The target was a colicin D domain-containing protein from Mycobacterium persicum.

Target sequence: MERKYYHAKDFGVTDSRGRAGFDAFDRAVKQVVNDPATMHIQGTYRGQPAIIDYNPKSGLCVIQTPDGRFISGWRLNYEQAAYVLNEGKLGGD

Starting nanobody, numbered sequentially along the chain: QVQLAESGGGLVQAGGSLRLSCAASGRGFEIFVQGWFRQAPGKERDFVAGIIIIVDTTYYADSVKGRFTITRDNYKNTLYLQMDSLKPEDTAVYYCKGRYRLAGERLNGEVWGQGTLVTVSS

A model of the two together, with the target as the first chain:
């Protein structure tokens, strides 16, 4: 969403902030979530219950509330990816 | 549903080698990620090595890089850990872990093996 638009470039969205950019970011996020290669891990984000959607092919991650609301997303580095895969956690505890 | 069984632990001298195995069994599942963890007496369970199966990518804890090698035989559905240049601090119960998807389920599950003891004497 708007507050997290500074992550949009990781998803290949280069539009300026605005309606077109936010719509493109929303579409890119949905593409990651719906990709068959994406893992859907029940875990935590900043110590709170979350669904972590991690695509190992792109390295992209989407964080959702347990009821499916977008929280954030970005391309994970090696340490973050390992932490998600091993512990189901991101953003510290 | 999904079960993991470790084997290959034992007593070995420092500098020696062991190969651990983890056989996966069950029906109607697909494993996406597997890994090895270890727990020394009185300590928390620590990550050792992992593999992301769909992209054939391995990753390691710093303490074992260059000494341990994780591999997988997809035909046998078996994960391996080759442990070389073993040290007394490698003494632990080693556990196999898997992340899997059941047919028709969106969220992934996880499963642990029962563990296999590795003792490295000086």
């Amino acid at each position: 969403m708007e507050r997290k638009y500074y992550h949009a470039k990781d998803f290949g969205v280069t539009d300026s902030r605005g309606r077109a950019g936010f719509d493109a970011f929303d579409r890119a996020v949905k593409q990651v979530v719906n990709d068959p290669a994406t893992m859907h891990i029940q875990g935590t984000y900043r110590g709170q219950p979350a669904i972590i959607d991690y695509n190992p092919k792109s390295g992209l991650c989407v964080i959702q509330t347990p009821d499916g609301r977008f929280i954030s997303g970005w391309r994970l580095n090696y340490e973050q990816a390992a932490y998600v895969l091993n512990e189901g956690k991101l953003g510290g505890d | 549903q999904v079960q993991l069984a470790e084997s290959g632990g034992g007593l070995v001298q420092a500098g020696g080698s062991l190969r651990l195995s983890c056989a996966a069994s069950g029906r109607g599942f697909e494993i996406f990620v597997q890994g090895w963890f270890r727990q020394a007496p009185g300590k928390e369970r620590d990550f050792v090595a992992g593999i992301i199966i769909i992209v054939d990518t391995t990753y390691y804890a710093d303490s074992v890089k260059g000494r341990f090698t994780i591999t997988r035989d997809n035909y046998k559905n078996t994960l391996y850990l080759q442990m070389d240049s073993l040290k007394p601090e490698d003494t632990a119960v080693y556990y196999c872990k898997g992340r899997y998807r059941l047919a028709g389920e969106r969220l992934n599950g996880e499963v642990w093996g029962q563990g296999t003891l590795v003792t490295v004497s000086s």

Every structure and every effect on binding described here was predicted by computation, not measured.

The first mutant carried K97N, in the nanobody's CDR3, where the lysine had donated a hydrogen bond to the backbone of target N86. It ranked far lower than the starting design, which remained the template. No reliable binding arrangement emerged. Asparagine is much shorter and uncharged, so it probably could not reach the carbonyl that lysine had engaged.

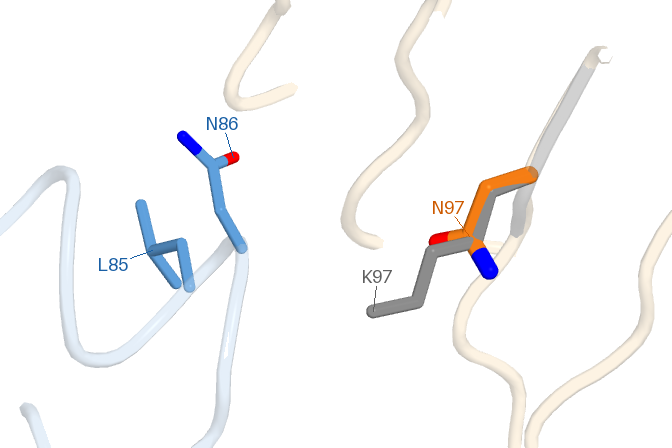
K97N laid onto the template's pose near target L85 and N86, with the old side chain gray, the new one orange and target residues blue. The close-ups each come from a single predicted structure, whose polar contacts are dashed; some don't hold up in repeat predictions, and the text doesn't count them.

I52V shortened a CDR2 side chain that lay against target P56 and L85. The calculation disfavored it. Valine still touched P56 but no longer L85, while binder I54 lost contact with target K57 and binder Y59 lost its hydrogen bond to target N86. Isoleucine's extra carbon apparently helped span the nonpolar patch and keep the neighboring residues seated.

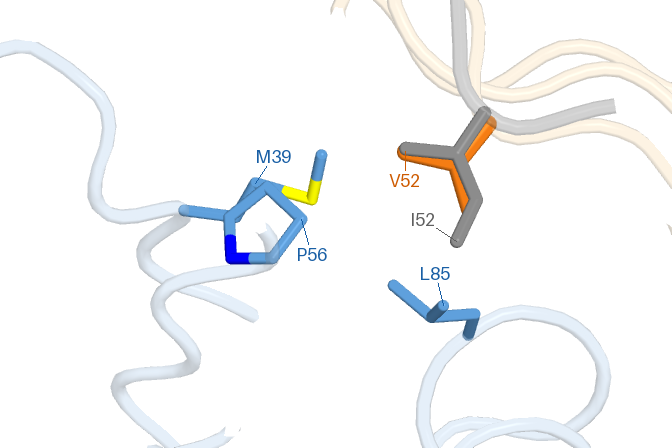
I52V with target M39, P56 and L85.

In CDR3, R99 rested against target I41 and hydrogen-bonded to the backbone of L85. The R99K mutant came out far behind in the prediction, and its position on the target was uncertain. Since lysine preserves the positive charge, charge alone was evidently insufficient. The broad, flat end of arginine may have supplied a fit that a small amino group could not.

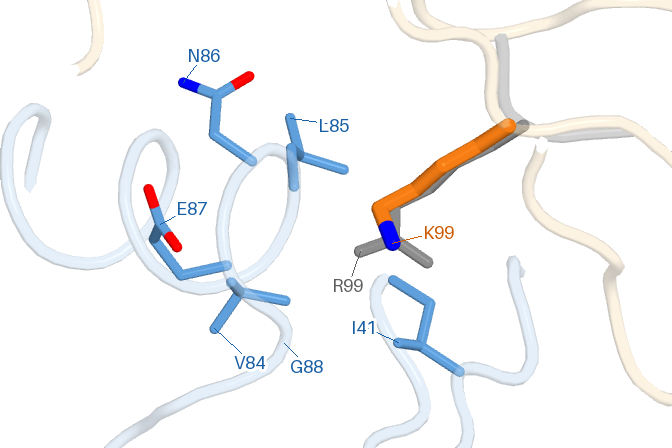
R99K with target I41 and V84 through G88.

Y59V replaced a CDR2 tyrosine that contacted target Y78 and A82 and formed a hydrogen bond with N86. This mutant was greatly inferior by the score and yielded no trustworthy complex. Valine has neither a ring to cover the target's helix nor a hydroxyl to pair with N86; either loss, or both, could have been responsible.

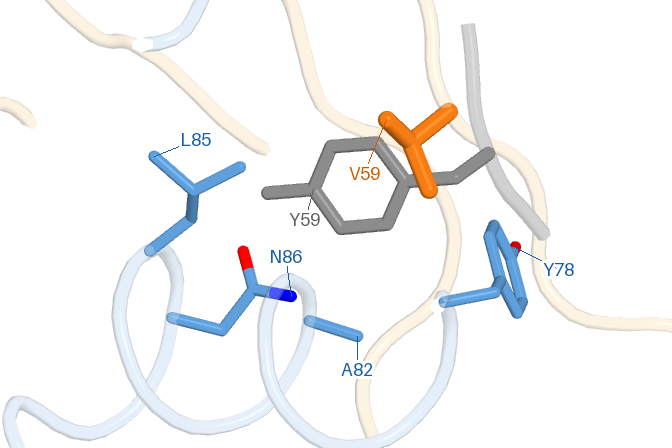
Y59V with target Y78, A82, L85 and N86.

F32K altered a CDR1 residue that only grazed target M39. It came out ahead in the prediction and became the template. The lysine settled against M39, as did binder R99, although binder R101 gave up its hydrogen bond to the backbone of target P36. Lysine's flexible hydrocarbon stem probably followed the methionine more closely than a rigid ring could, while leaving the charged tip free to meet water.

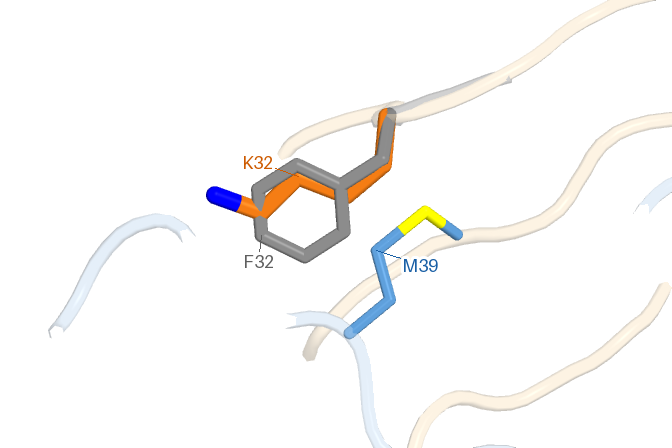
F32K with target M39.

On this template, R106Y exchanged a CDR3 arginine lying against target H40 for an aromatic residue. The mutant ranked much lower, with no dependable placement on the target. A stiff ring may have been hard to accommodate where a flexible, charged chain had been.

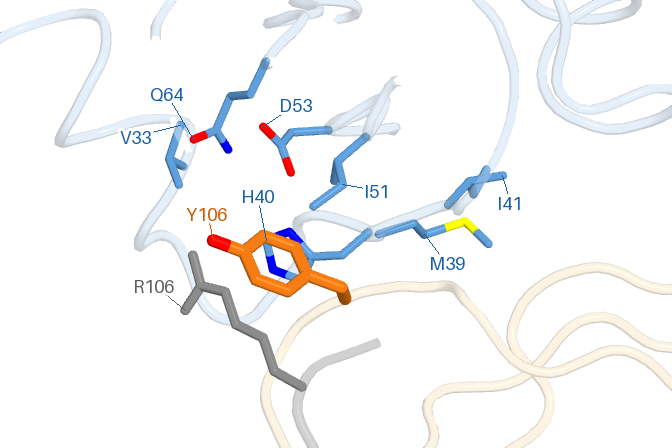
R106Y laid onto the template's pose, with target V33, M39, H40, I41, I51, D53 and Q64.

R106S put a small polar residue in place of the same arginine beside target H40. The calculation strongly disfavored it, again leaving the complex ill defined. Excess bulk could not explain both results, which suggested that arginine's reach or charge mattered in this template. Its modest contact with H40 did not account for the size of either loss.

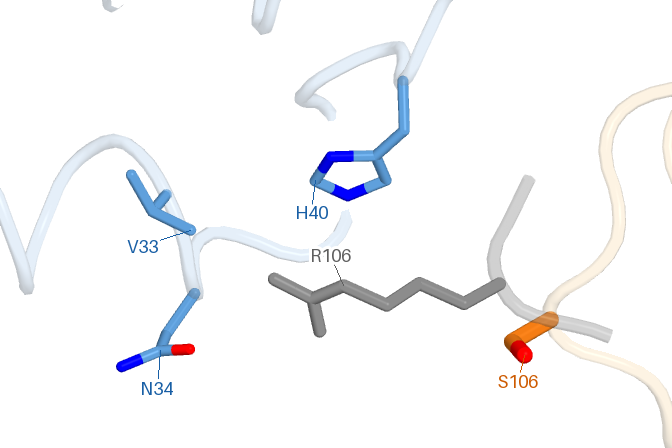
R106S laid onto the template's pose, with target V33, N34 and H40.

The nanobody's V33, in CDR1, made a nonpolar contact with target M39. With V33S, the design fell far behind in the prediction. The nanobody adopted a different pose, in which the serine merely brushed target Y78, A82 and N86. Trading a small hydrophobic group for a hydroxyl probably removed a support for the original orientation.

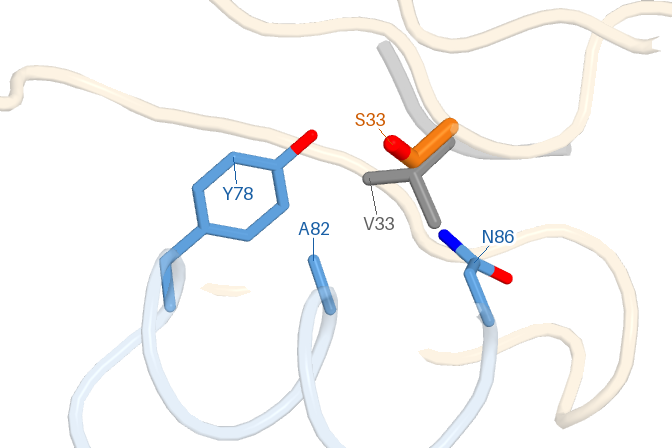
V33S, with the template laid onto the mutant's pose, near target Y78, A82 and N86.

V33I kept that binder position hydrophobic and added a carbon to the side chain facing target M39. It ranked far below the template, and no convincing docked structure was obtained. Together with the serine result, this pointed to a tight space that suited valine in both size and polarity.

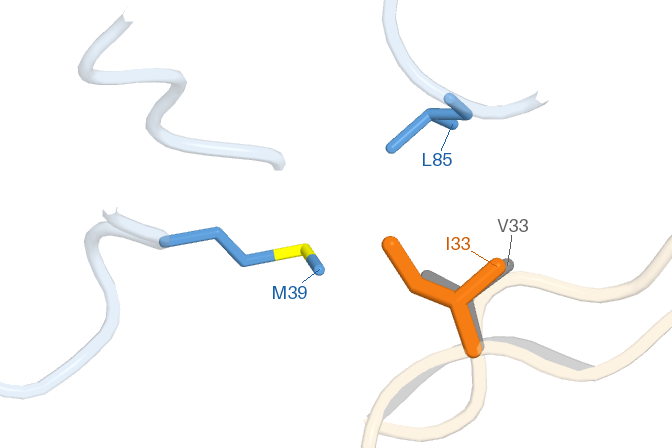
V33I laid onto the template's pose, with target M39 and L85.

N108D changed a CDR3 asparagine that touched target M39 and bonded to the backbone of H40 through both its main chain and its side chain. The mutant was far superior by the score and took over as the template, now F32K/N108D. Aspartate kept those hydrogen bonds, lay against H40 instead of M39, and added a hydrogen bond from its own backbone to target Q42. Meanwhile, binder R106 and L107 lost contact with H40, and binder I54 with target P56. A carboxylate is a strong acceptor for a backbone NH, and it may have aligned the loop better along the target's strand.

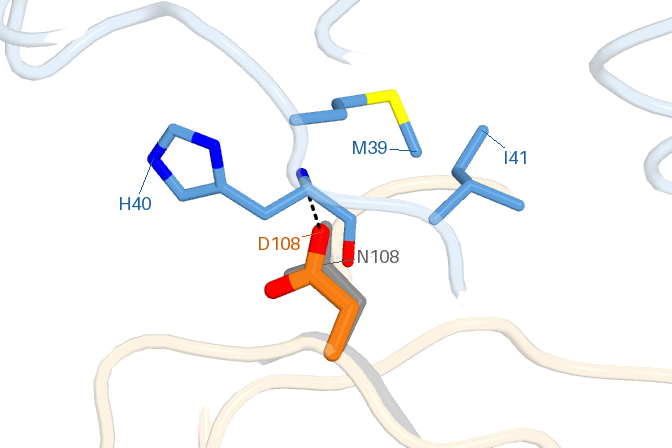
N108D with target M39, H40 and I41.

D108Y then placed a large ring at the position that bonded to target H40 and Q42. It was heavily disfavored by the calculation, which found no well-supported binding mode. Tyrosine probably could not reproduce the short-range side-chain bond shared by asparagine and aspartate, and its bulk may have pushed the two backbones apart.

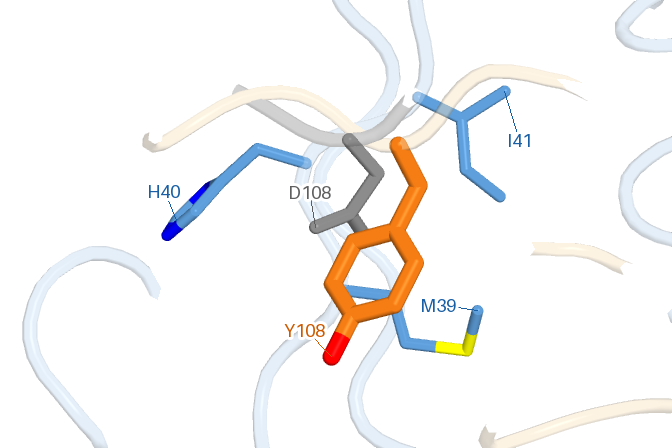
D108Y with target M39, H40 and I41.

In CDR2, I54 leaned on target A37 and K57. The I54E mutant ranked about level with the template and was not adopted. Glutamate retained the contact with A37 but lost that with K57, forming no salt bridge despite the opposite charges. The position was probably exposed enough to accept a charge without profiting from it.

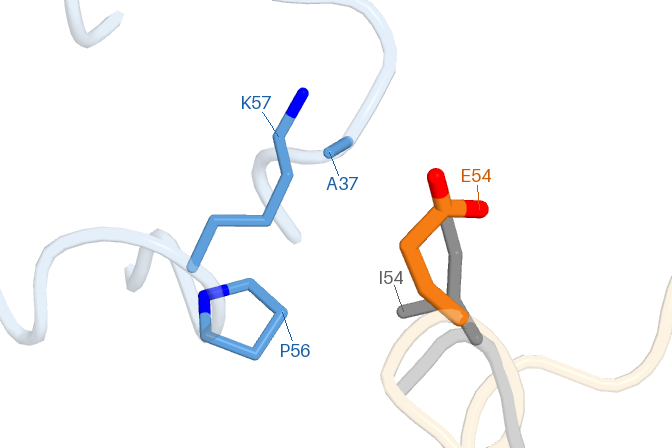
I54E with target A37, P56 and K57.

I54L rearranged the branching of that same side chain next to target A37 and K57. The prediction was essentially a tie, so isoleucine stayed. Leucine preserved both contacts. As with glutamate, the result suggested that the exact side chain here contributed little to predicted affinity.

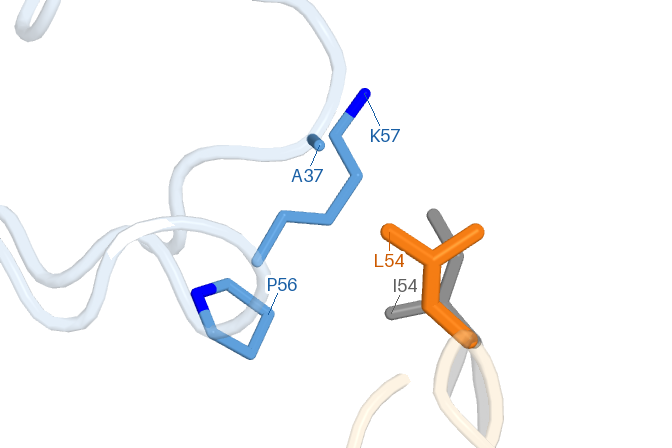
I54L with target A37, P56 and K57.

R101G removed a CDR3 side chain that hydrogen-bonded to the backbone of target T38. This mutant came out a long way behind in the prediction. Glycine made no persistent contact with the target, and the backbone bond from binder D108 to target Q42 also disappeared. The loss of an anchor, combined with glycine's flexibility, may have loosened the wider loop.

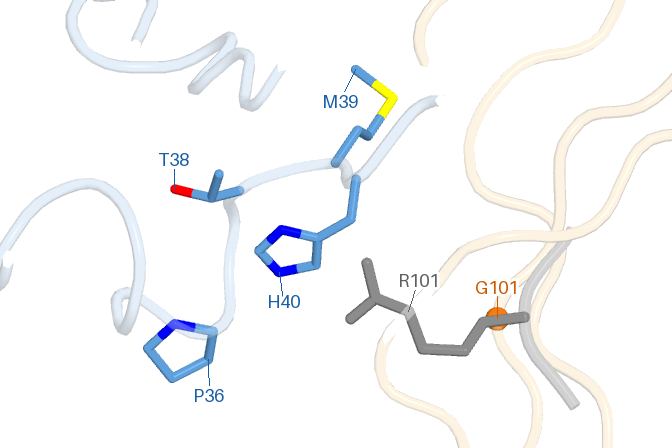
R101G with target P36, T38, M39 and H40.

R99Y substituted the arginine that, in this template, touched target M39 and I41 and bonded to the backbone of L85. It was inferior by the score. Yet tyrosine kept all these interactions and also lay against L85, while binder K97 gained a hydrogen bond to the L85 backbone. The contacts therefore did not explain the decline. The milder penalty than with lysine, though on a different template, hinted that a broad, flat group was useful here, preferably arginine's charged one.

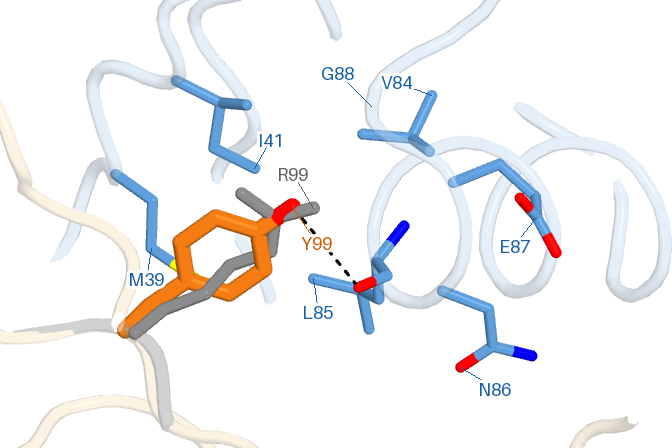
R99Y with target M39, I41 and V84 through G88.

L107P affected the CDR3 leucine resting on target Q42 and I51. The mutant ranked lower, and the template was retained. Proline touched both residues as well as H40. Binder R101 regained its bond to the backbone of target P36, and binder R106 formed hydrogen bonds to target N34 and the backbone of target V33, but binder D108 lost its backbone bond to Q42. Proline's constrained ring may have bent the loop away from the strand, at a cost the new contacts did not repay.

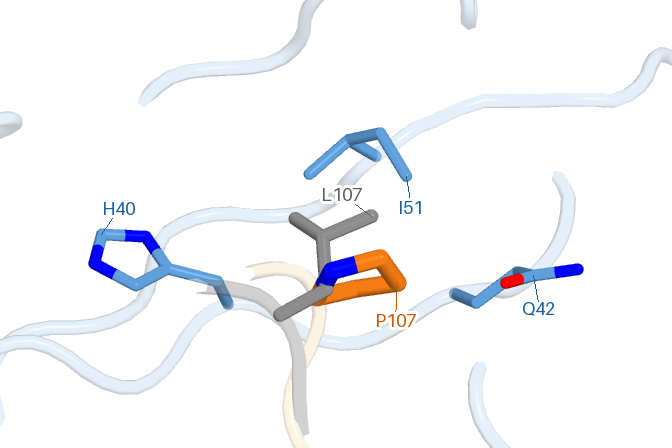
L107P with target H40, Q42 and I51.

The best design overall was F32K/N108D, which ranked far higher than the starting nanobody and had a confidently predicted interface.

Final sequence: QVQLAESGGGLVQAGGSLRLSCAASGRGFEIKVQGWFRQAPGKERDFVAGIIIIVDTTYYADSVKGRFTITRDNYKNTLYLQMDSLKPEDTAVYYCKGRYRLAGERLDGEVWGQGTLVTVSS

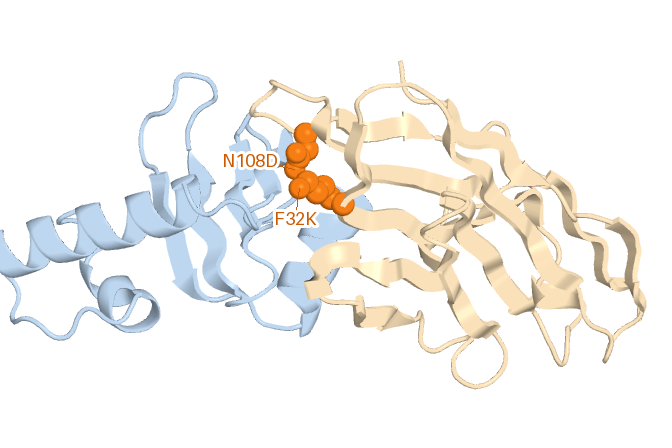
The final complex, with the target pale blue, the nanobody pale orange and the side chains of K32 and D108 as orange spheres.

Against this target, the predictions favored a binder that engaged exposed backbone groups with side chains of the right reach. Along the target's T38 to Q42 stretch, that meant a short acidic residue at binder position 108, arginine at 101 and leucine at 107. At target L85 and N86, it meant lysine at binder position 97, arginine at 99 and tyrosine at 59. Close nonpolar fit complemented these bonds, with binder K32 and V33 against target M39 and binder I52 spanning target P56 and L85. Binder F37, F47 and V55 also made contacts but were not varied, while position 54 tolerated both leucine and glutamate.

The calculations argued against shortening the residues at binder positions 52, 59, 97 and 101, changing the size or polarity of V33, and introducing proline at 107 or tyrosine at 108. They also favored keeping R99 and R106, although R106 was tested only before N108D ended its contact with the target. Neither a conservative substitution nor additional contacts guaranteed that predicted binding would be preserved.